The target is a PIN domain-containing protein from an unclassified Sulfolobus. The site is a largely helical surface, where leucine, valine and isoleucine side chains lie among acidic and polar residues beside a loop. The binder is a 78-residue minibinder that meets this surface with two helices.

Target sequence: MRYFDTSVIVLAISKDERRFIAKEELKGGGVVSELGLVELLSYLSRNINDNPLPYLLKIIDDFNLTKEGQASPWGKVF

Starting binder sequence: MSEKKKKKRELLPIFKQVLQGDKMAIEFYKEQIAKLEKSDSEEDKEIAEILKEKLKRLERQYKRMEKFYKESEKEINA

Modelled complex:
């Protein structure tokens, strides 16, 4: 399983033309640190005029992300 | 509990950390503004006014995010 830096995830959800490269990097899912999730949620809170938590949940599901230190995915079935 | 609700519950501590960081940033801005307002420098006073505007937006954002956190917490614990 791959470890992802928050910057790759932010790029993938941005309007930057490089977002497609970042999305390709995120295919197959991977692991993100607790700090990375804090940074990602903080980014969302500054860029969305609504509750950012549902958006973070969608990102986690869309990119098949797992928080570092979990024994299994958040209830995902393989 | 649904898989979505379990994921939300896991993310609440992450959300709390974002709020704590924003609170610390607010306190830092207040301290820097106070220092700049005591300066004889016209440039420092202009910077202080800029920081006051940023502080107002950050305080408004913090209150909005605190409200979202409490709503999310209530939804999960209901």
């Amino acid at each position: 399983m791959r470890y992802f830096d928050t910057s790759v995830i932010v790029l993938a959800i941005s309007k930057d033309e490089r977002r497609f490269i970042a999305k390709e990097e995120l295919k197959g899912g991977g692991v993100v640190s607790e700090l990375g999730l804090v940074e990602l949620l903080s980014y969302l809170s500054r860029n969305i005029n609504d509750n950012p938590l549902p958006y973070l949940l969608k990102i986690i599901d869309d990119f098949n992300l797992t928080k570092e230190g979990q024994a299994s995915p958040w209830g995902k079935v393989f | 509990m649904s898989e979505k609700k379990k994921k939300k519950r896991e993310l609440l501590p992450i959300f709390k950390q974002v709020l704590q960081g924003d609170k610390m940033a607010i306190e830092f801005y207040k301290e820097q503004i106070a220092k700049l307002e005591k300066s004889d420098s016209e440039e420092d006073k202009e910077i202080a006014e800029i920081l006051k505007e940023k502080l107002k937006r950050l305080e408004r954002q913090y209150k909005r995010m605190e409200k979202f956190y409490k709503e999310s917490e209530k939804e999960i614990n209901a």

All structures and effects on binding described here are computed estimates, plausible but unmeasured.

The first variant is Phe15→Met, in the binder's first helix, where the ring rests against target Leu41, Pro52 and Leu53. With this edit, the binder is predicted to bind less strongly. Methionine keeps both leucines but loses Pro52, which binder Phe68 picks up, and binder Lys8 leaves target Leu57. A flexible chain probably fills this hollow less well than a ring.

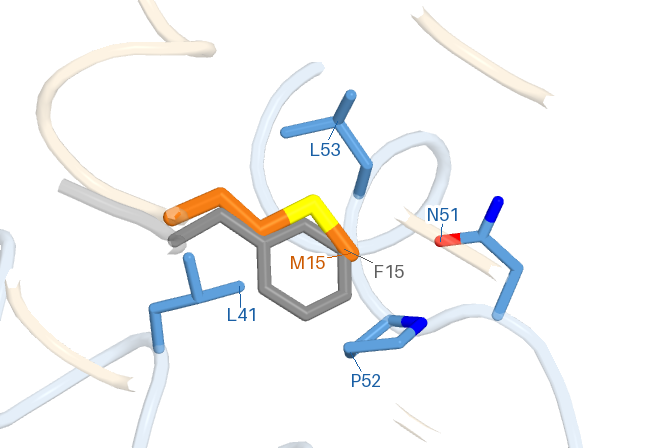
Phe15→Met near target Leu41, Pro52 and Leu53, with the old side chain gray, the new one orange and target residues blue. Throughout, dashed lines are the polar contacts of just the one model drawn; the text goes by what most predictions agree on, which may be fewer bonds.

Glu3→Lys reverses the charge of a residue that only grazes target Gly75. The predicted effect on binding is about neutral, and the edit is not kept. Lysine finds no lasting contact, which suggests that charge matters little at this fringe.

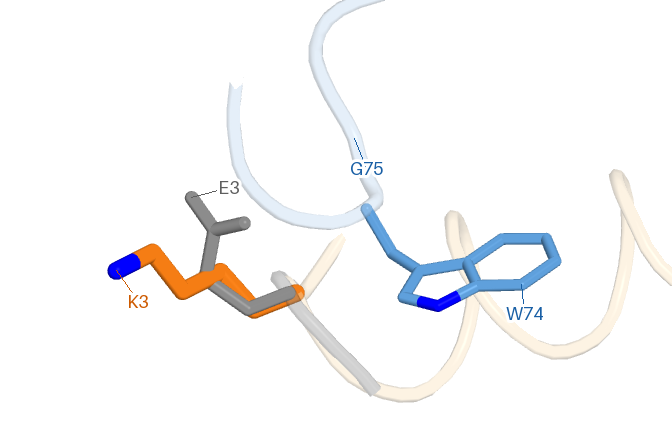
Glu3→Lys near target Trp74 and Gly75.

Lys7→Glu + Glu10→Asp + Phe15→Ile alters the ring again, along with two charged residues. Binder Lys7 lies against target Leu57 and Trp74 and forms a salt bridge with Asp61, while binder Glu10 touches target Trp74 and hydrogen-bonds to Gln70. Together the edits strongly disfavor predicted binding, and no reliable complex emerges. Placing an acid near target Asp61 may contribute, though the effects cannot be separated.

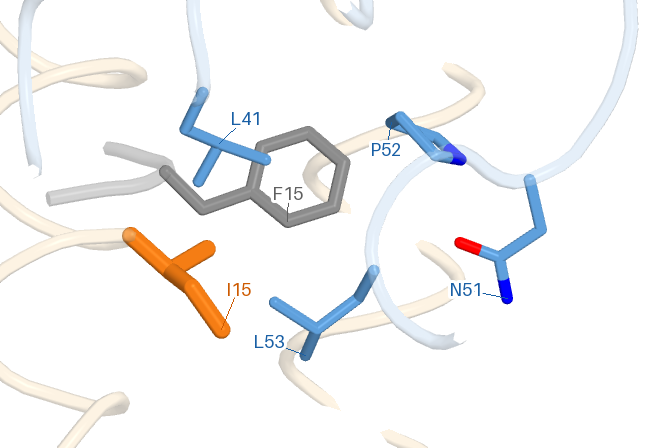
Phe15→Ile near target Leu41, Pro52 and Leu53.

In Val18→His + Gln61→Leu + Phe68→Asn, the original valine sits among target Val38, Leu41 and Ser42. On the second helix, the glutamine hydrogen-bonds to the backbone of target Ser45, and the phenylalanine covers target Asp50 and Asn51. So edited, the binder is expected to bind far less strongly. Histidine touches Ser42 and bonds to Ser45 but abandons Val38 and Leu41, leucine loses the backbone bond, and asparagine retains only Asn51. Binder Gln17 also loses its bond to target Glu34. New polar links, including a salt bridge from binder Asp22 to target Arg46, apparently cannot offset these losses.

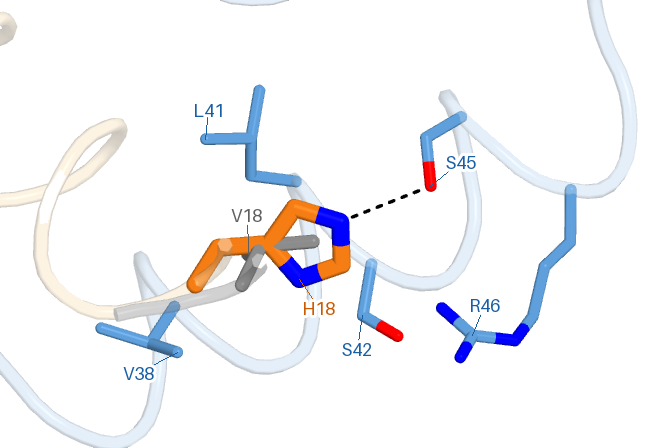
Val18→His near target Val38, Leu41, Ser42 and Ser45.

Gln17→Ala shortens a side chain that hydrogen-bonds to target Glu34 and leans on Val38. The computed effect on binding is negligible, and glutamine stays. Alanine merely brushes Val38, so the hydrogen bond seems to add little, perhaps because water competes for it.

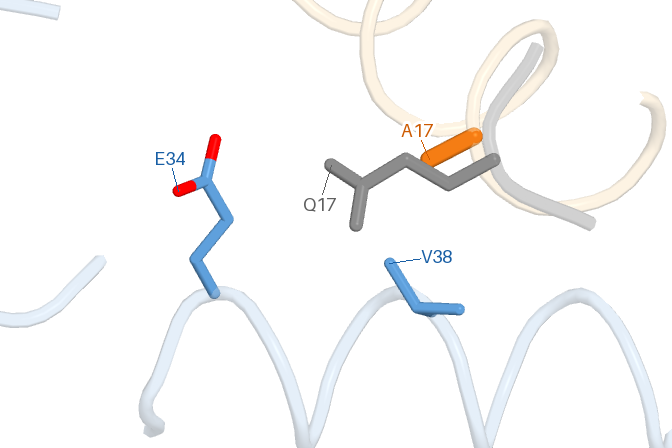
Gln17→Ala near target Glu34 and Val38.

Lys7→Gln + Glu10→Trp + Phe68→Leu replaces the partners of target Asp61, Gln70 and the loop at Asp50 and Asn51. The combination weighs heavily against predicted binding. The binder cannot be placed with confidence, so the cause is uncertain, although a neutral glutamine could not preserve the salt bridge.

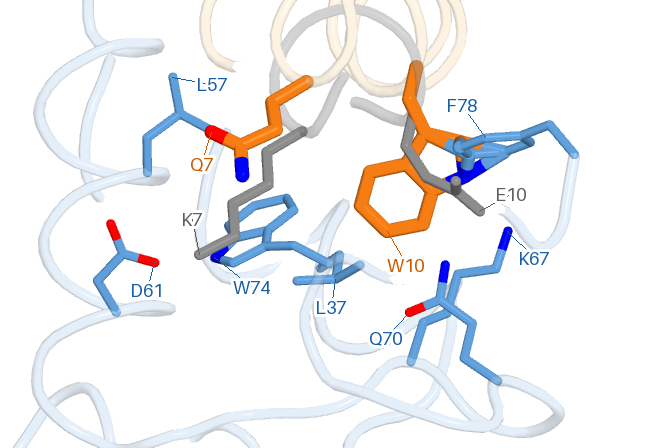
Lys7→Gln + Glu10→Trp near target Leu57, Asp61, Gln70 and Trp74.

Glu3→Tyr + Leu11→Trp + Gln61→Asn changes the fringe glutamate, the partner of target Ser45, and a leucine nestled among target Leu53, Leu56, Leu57, Ile60 and Trp74. With these edits, binding is predicted to be much weaker. No dependable arrangement results. Tryptophan may be too large for the leucine's space, but this variant does not isolate it.

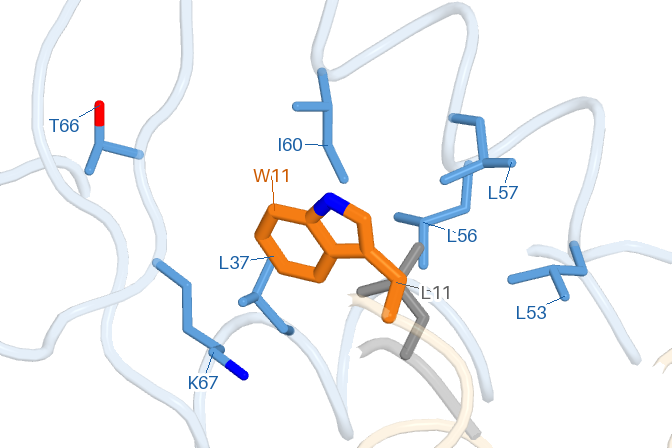
Leu11→Trp near target Leu53, Leu56, Leu57 and Ile60.

Lys7→Phe changes only the lysine that lies along target Leu57 and Trp74 and pairs with Asp61. Its modelled effect on binding is strongly unfavorable. The ring keeps Leu57 and Trp74 and adds target Ile60, but the salt bridge is gone. Extra hydrophobic contact appears to be a poor substitute for that charge pair.

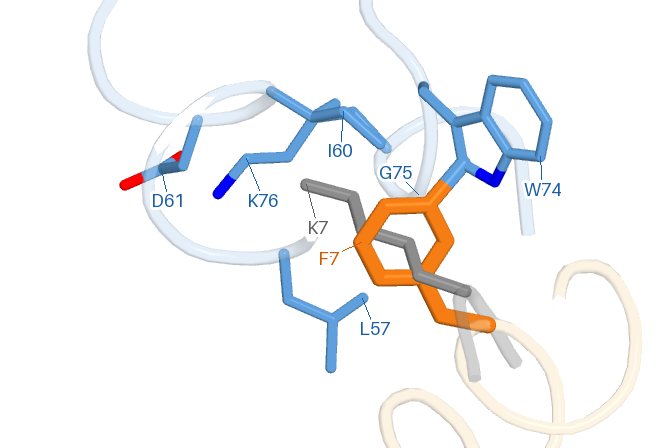
Lys7→Phe near target Leu57, Ile60, Asp61 and Trp74.

Glu3→Asp + Lys7→Glu + Glu10→Phe edits the residues facing target Gly75, Asp61 and Gln70, respectively. This set disfavors binding in the prediction. The aspartate has no stable contact, the glutamate keeps target Leu57 and Trp74 without the salt bridge, and the phenylalanine meets target Lys67 and Trp74 without the hydrogen bond. The lost charge pair is again a likely contributor.

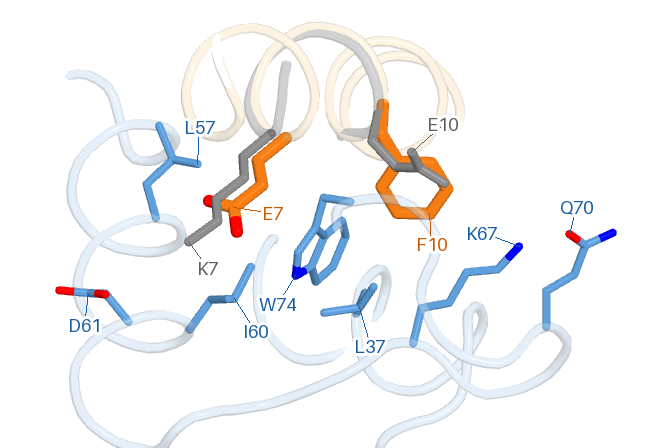
Lys7→Glu + Glu10→Phe near target Leu57, Asp61, Lys67 and Trp74.

Glu10→Asp + Gln17→Thr + Phe68→Met shortens the partners of target Gln70 and Glu34 and replaces the ring over the loop. A binder carrying these edits should, by prediction, bind less strongly. Aspartate falls out of contact, and threonine keeps only target Val38. Methionine stays on target Asp50 and Asn51 and adds a backbone hydrogen bond with the latter. Several small losses may be adding up.

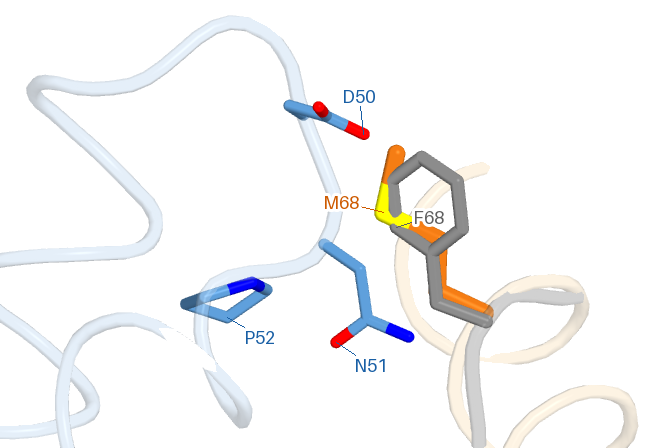
Phe68→Met near target Asp50, Asn51 and Pro52.

Lys7→His + Ile14→Tyr + Phe15→Tyr alters the salt-bridging lysine, the ring between target Leu41 and Leu53, and an isoleucine seated on target Glu34, Leu37 and Val38. The expected effect on binding is severely unfavorable. There is no trustworthy pose to interpret, but two tyrosines could crowd the interface, and a mostly neutral histidine is a poor stand-in for lysine.

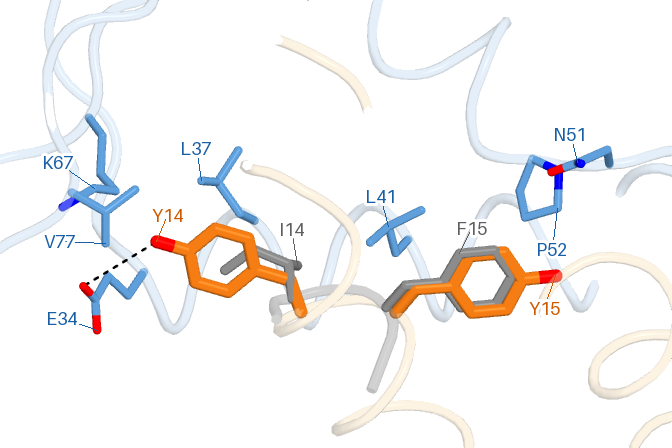
Ile14→Tyr + Phe15→Tyr near target Glu34, Leu37, Leu41 and Pro52.

Lys8→Leu replaces a lysine that touches target Leu57 without forming a salt bridge. This edit favors predicted binding, and the variant becomes the best design so far, on which the next edits are made. Leucine holds Leu57 and also reaches target Leu53, probably extending the hydrophobic seam. The binder's neighboring lysines thus seem to differ in role: one has an acidic partner, whereas the other faces nonpolar surface.

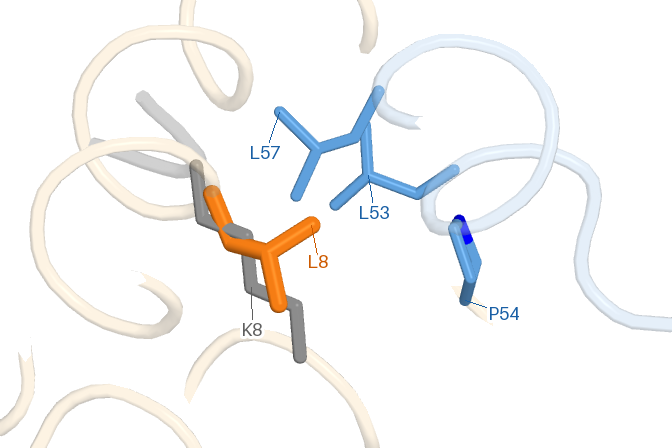
Lys8→Leu near target Leu53, Pro54 and Leu57.

Val18→Tyr + Arg64→His + Ser72→Trp changes the valine beside target Val38 and Leu41, along with two polar residues. In the best design so far, the arginine hydrogen-bonds to the backbone of target Ser45, and the serine to target Asn51. Edited this way, the binder is predicted to bind far more weakly. Its position becomes uncertain, possibly because large rings do not fit where small side chains sit.

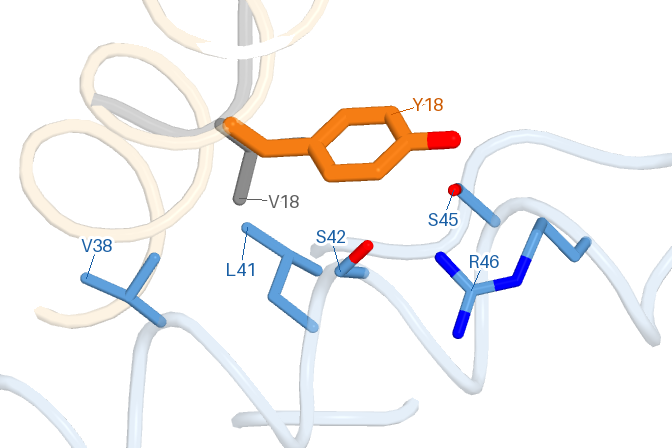
Val18→Tyr, laid onto the earlier design's pose, near target Val38, Leu41 and Ser42.

In Glu10→Asp + Phe68→Trp + Lys70→Ala, the phenylalanine lies on target Asp50 and Asn51, while neither the glutamate nor the lysine has a persistent contact in the best design so far. The computed effect on binding is favorable, and all three edits are carried forward. Tryptophan spreads across target Asn49, Asp50, Asn51 and Pro52. Binder Arg64 gains a hydrogen bond to Asn49, and binder Phe15 gives up Pro52. Since the other two edited residues remain out of contact, broader coverage of the loop is the likeliest explanation, though no variant tests tryptophan alone.

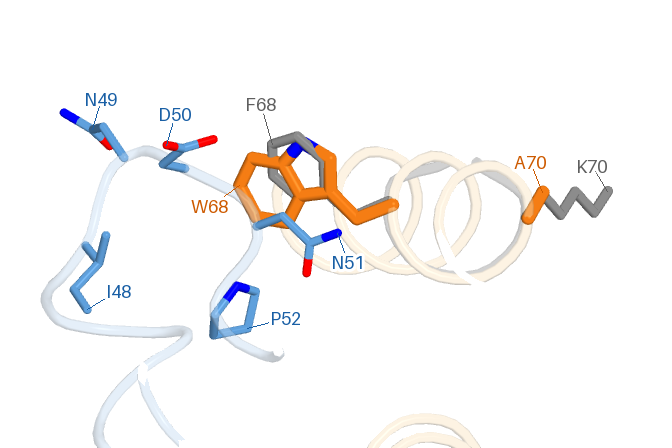
Phe68→Trp + Lys70→Ala with target Asn49, Asp50, Asn51 and Pro52.

Glu71→Gln removes a charge from a second-helix residue that makes no regular contact with the target. It has an essentially neutral influence on predicted binding and is not adopted. Glutamine is equally disengaged, which presumably explains the indifference.

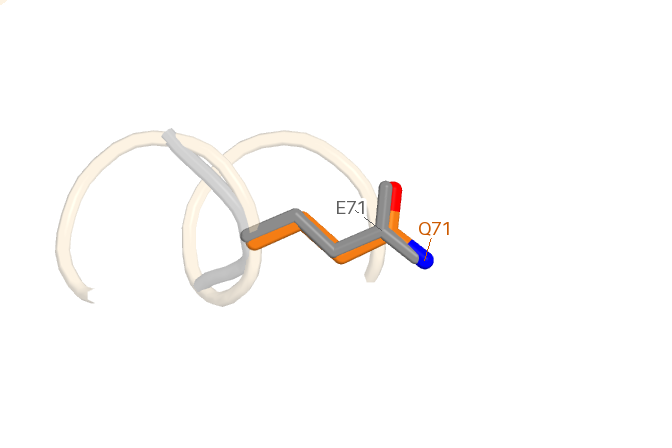
Glu71→Gln, with no target residue close enough to be drawn.

Leu11→Gln + Ile14→Phe + Arg64→Leu edits the leucine amid target Leu53, Leu56, Leu57 and Ile60, the isoleucine on target Glu34, Leu37, Val38 and Leu41, and the partner of target Asn49. With these changes, much weaker binding is expected. No convincing complex is found. Burying a polar amide in the hydrophobic patch is a plausible cause, but either other edit could contribute.

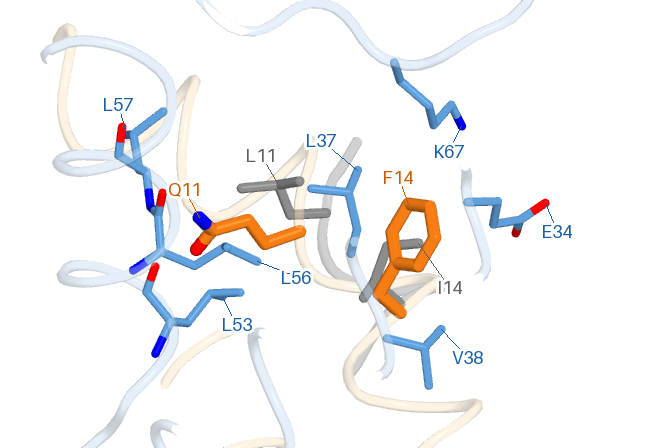
Leu11→Gln + Ile14→Phe, laid onto the earlier design's pose, near target Leu37, Val38, Leu53 and Leu57.

Phe15→Val shrinks the side chain that now spans target Leu41 and Leu53. The predicted effect on binding is highly unfavorable, and this edit alone leaves the binder without a reliable pose. Valine is probably too short to bridge the leucines, and its branched shape suits a helix poorly. Like the methionine variant, it points to a need for the ring.

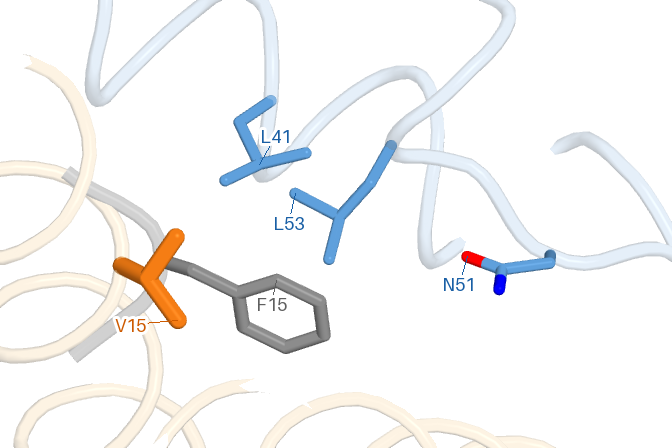
Phe15→Val near target Leu41, Asn51 and Leu53.

Lys7→Leu + Leu12→Ile + Ser72→Arg replaces the lysine paired with target Asp61, a leucine that skims target Leu53, and the serine bonded to target Asn51. These edits sharply disfavor modelled binding. The pose is too uncertain to supply contacts, but the result agrees with every other variant that removes binder Lys7.

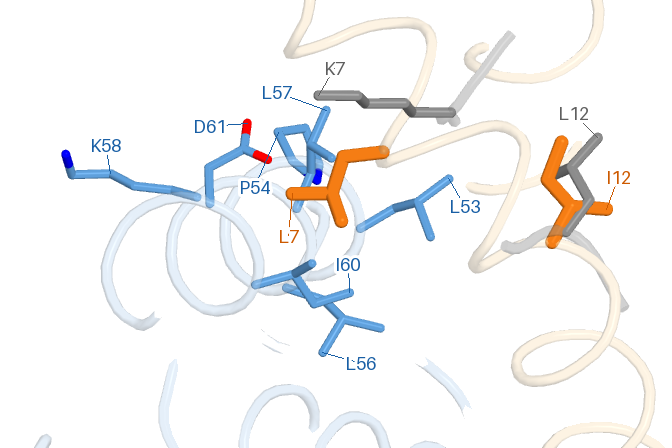
Lys7→Leu + Leu12→Ile, laid onto the earlier design's pose, near target Leu53, Leu57 and Asp61.

The best design overall carries Lys8→Leu + Glu10→Asp + Phe68→Trp + Lys70→Ala. It is predicted to bind far better than the starting design, and its interface is modelled with confidence.

Final binder sequence: MSEKKKKLRDLLPIFKQVLQGDKMAIEFYKEQIAKLEKSDSEEDKEIAEILKEKLKRLERQYKRMEKWYAESEKEINA

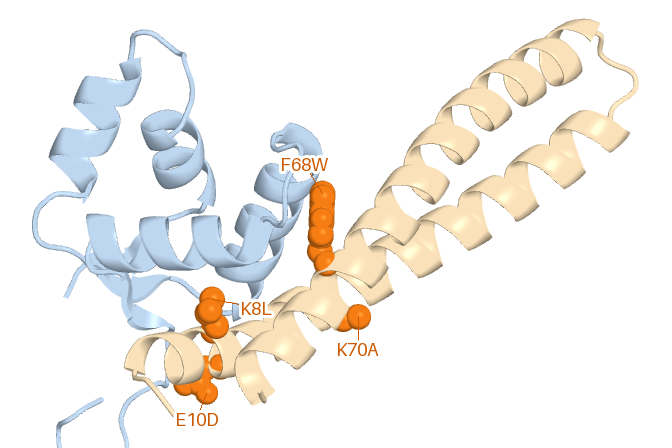
The final complex, with the target pale blue, the binder pale orange and side chains that differ from the start as orange spheres.

For this target, the predictions favor a first helix with a continuous hydrophobic face. Binder Leu8 and Leu11 cover the patch around target Leu53 and Leu57, binder Phe15 bridges target Leu41 and Leu53, and the compact binder residues Ile14 and Val18 meet target Val38 and Leu41. At the edge of this face, they favor the positive charge of binder Lys7 opposite target Asp61. Single edits support the choices at positions 7, 8 and 15, while the others rest on contacts and combined edits. On the second helix, the favored design lays a broad aromatic, Trp68, over the target loop, with binder Met65 against target Ser45 and Pro52, and binder Gln61, Arg64 and Ser72 supplying hydrogen bonds.

The predictions discourage removing the charge at binder position 7 or the ring at position 15. Less directly, they also discourage bulky rings at positions 11, 14 and 18 and a polar side chain at 11. Binder positions 3, 17 and 71 tolerate the single edits tried, with no predicted gain.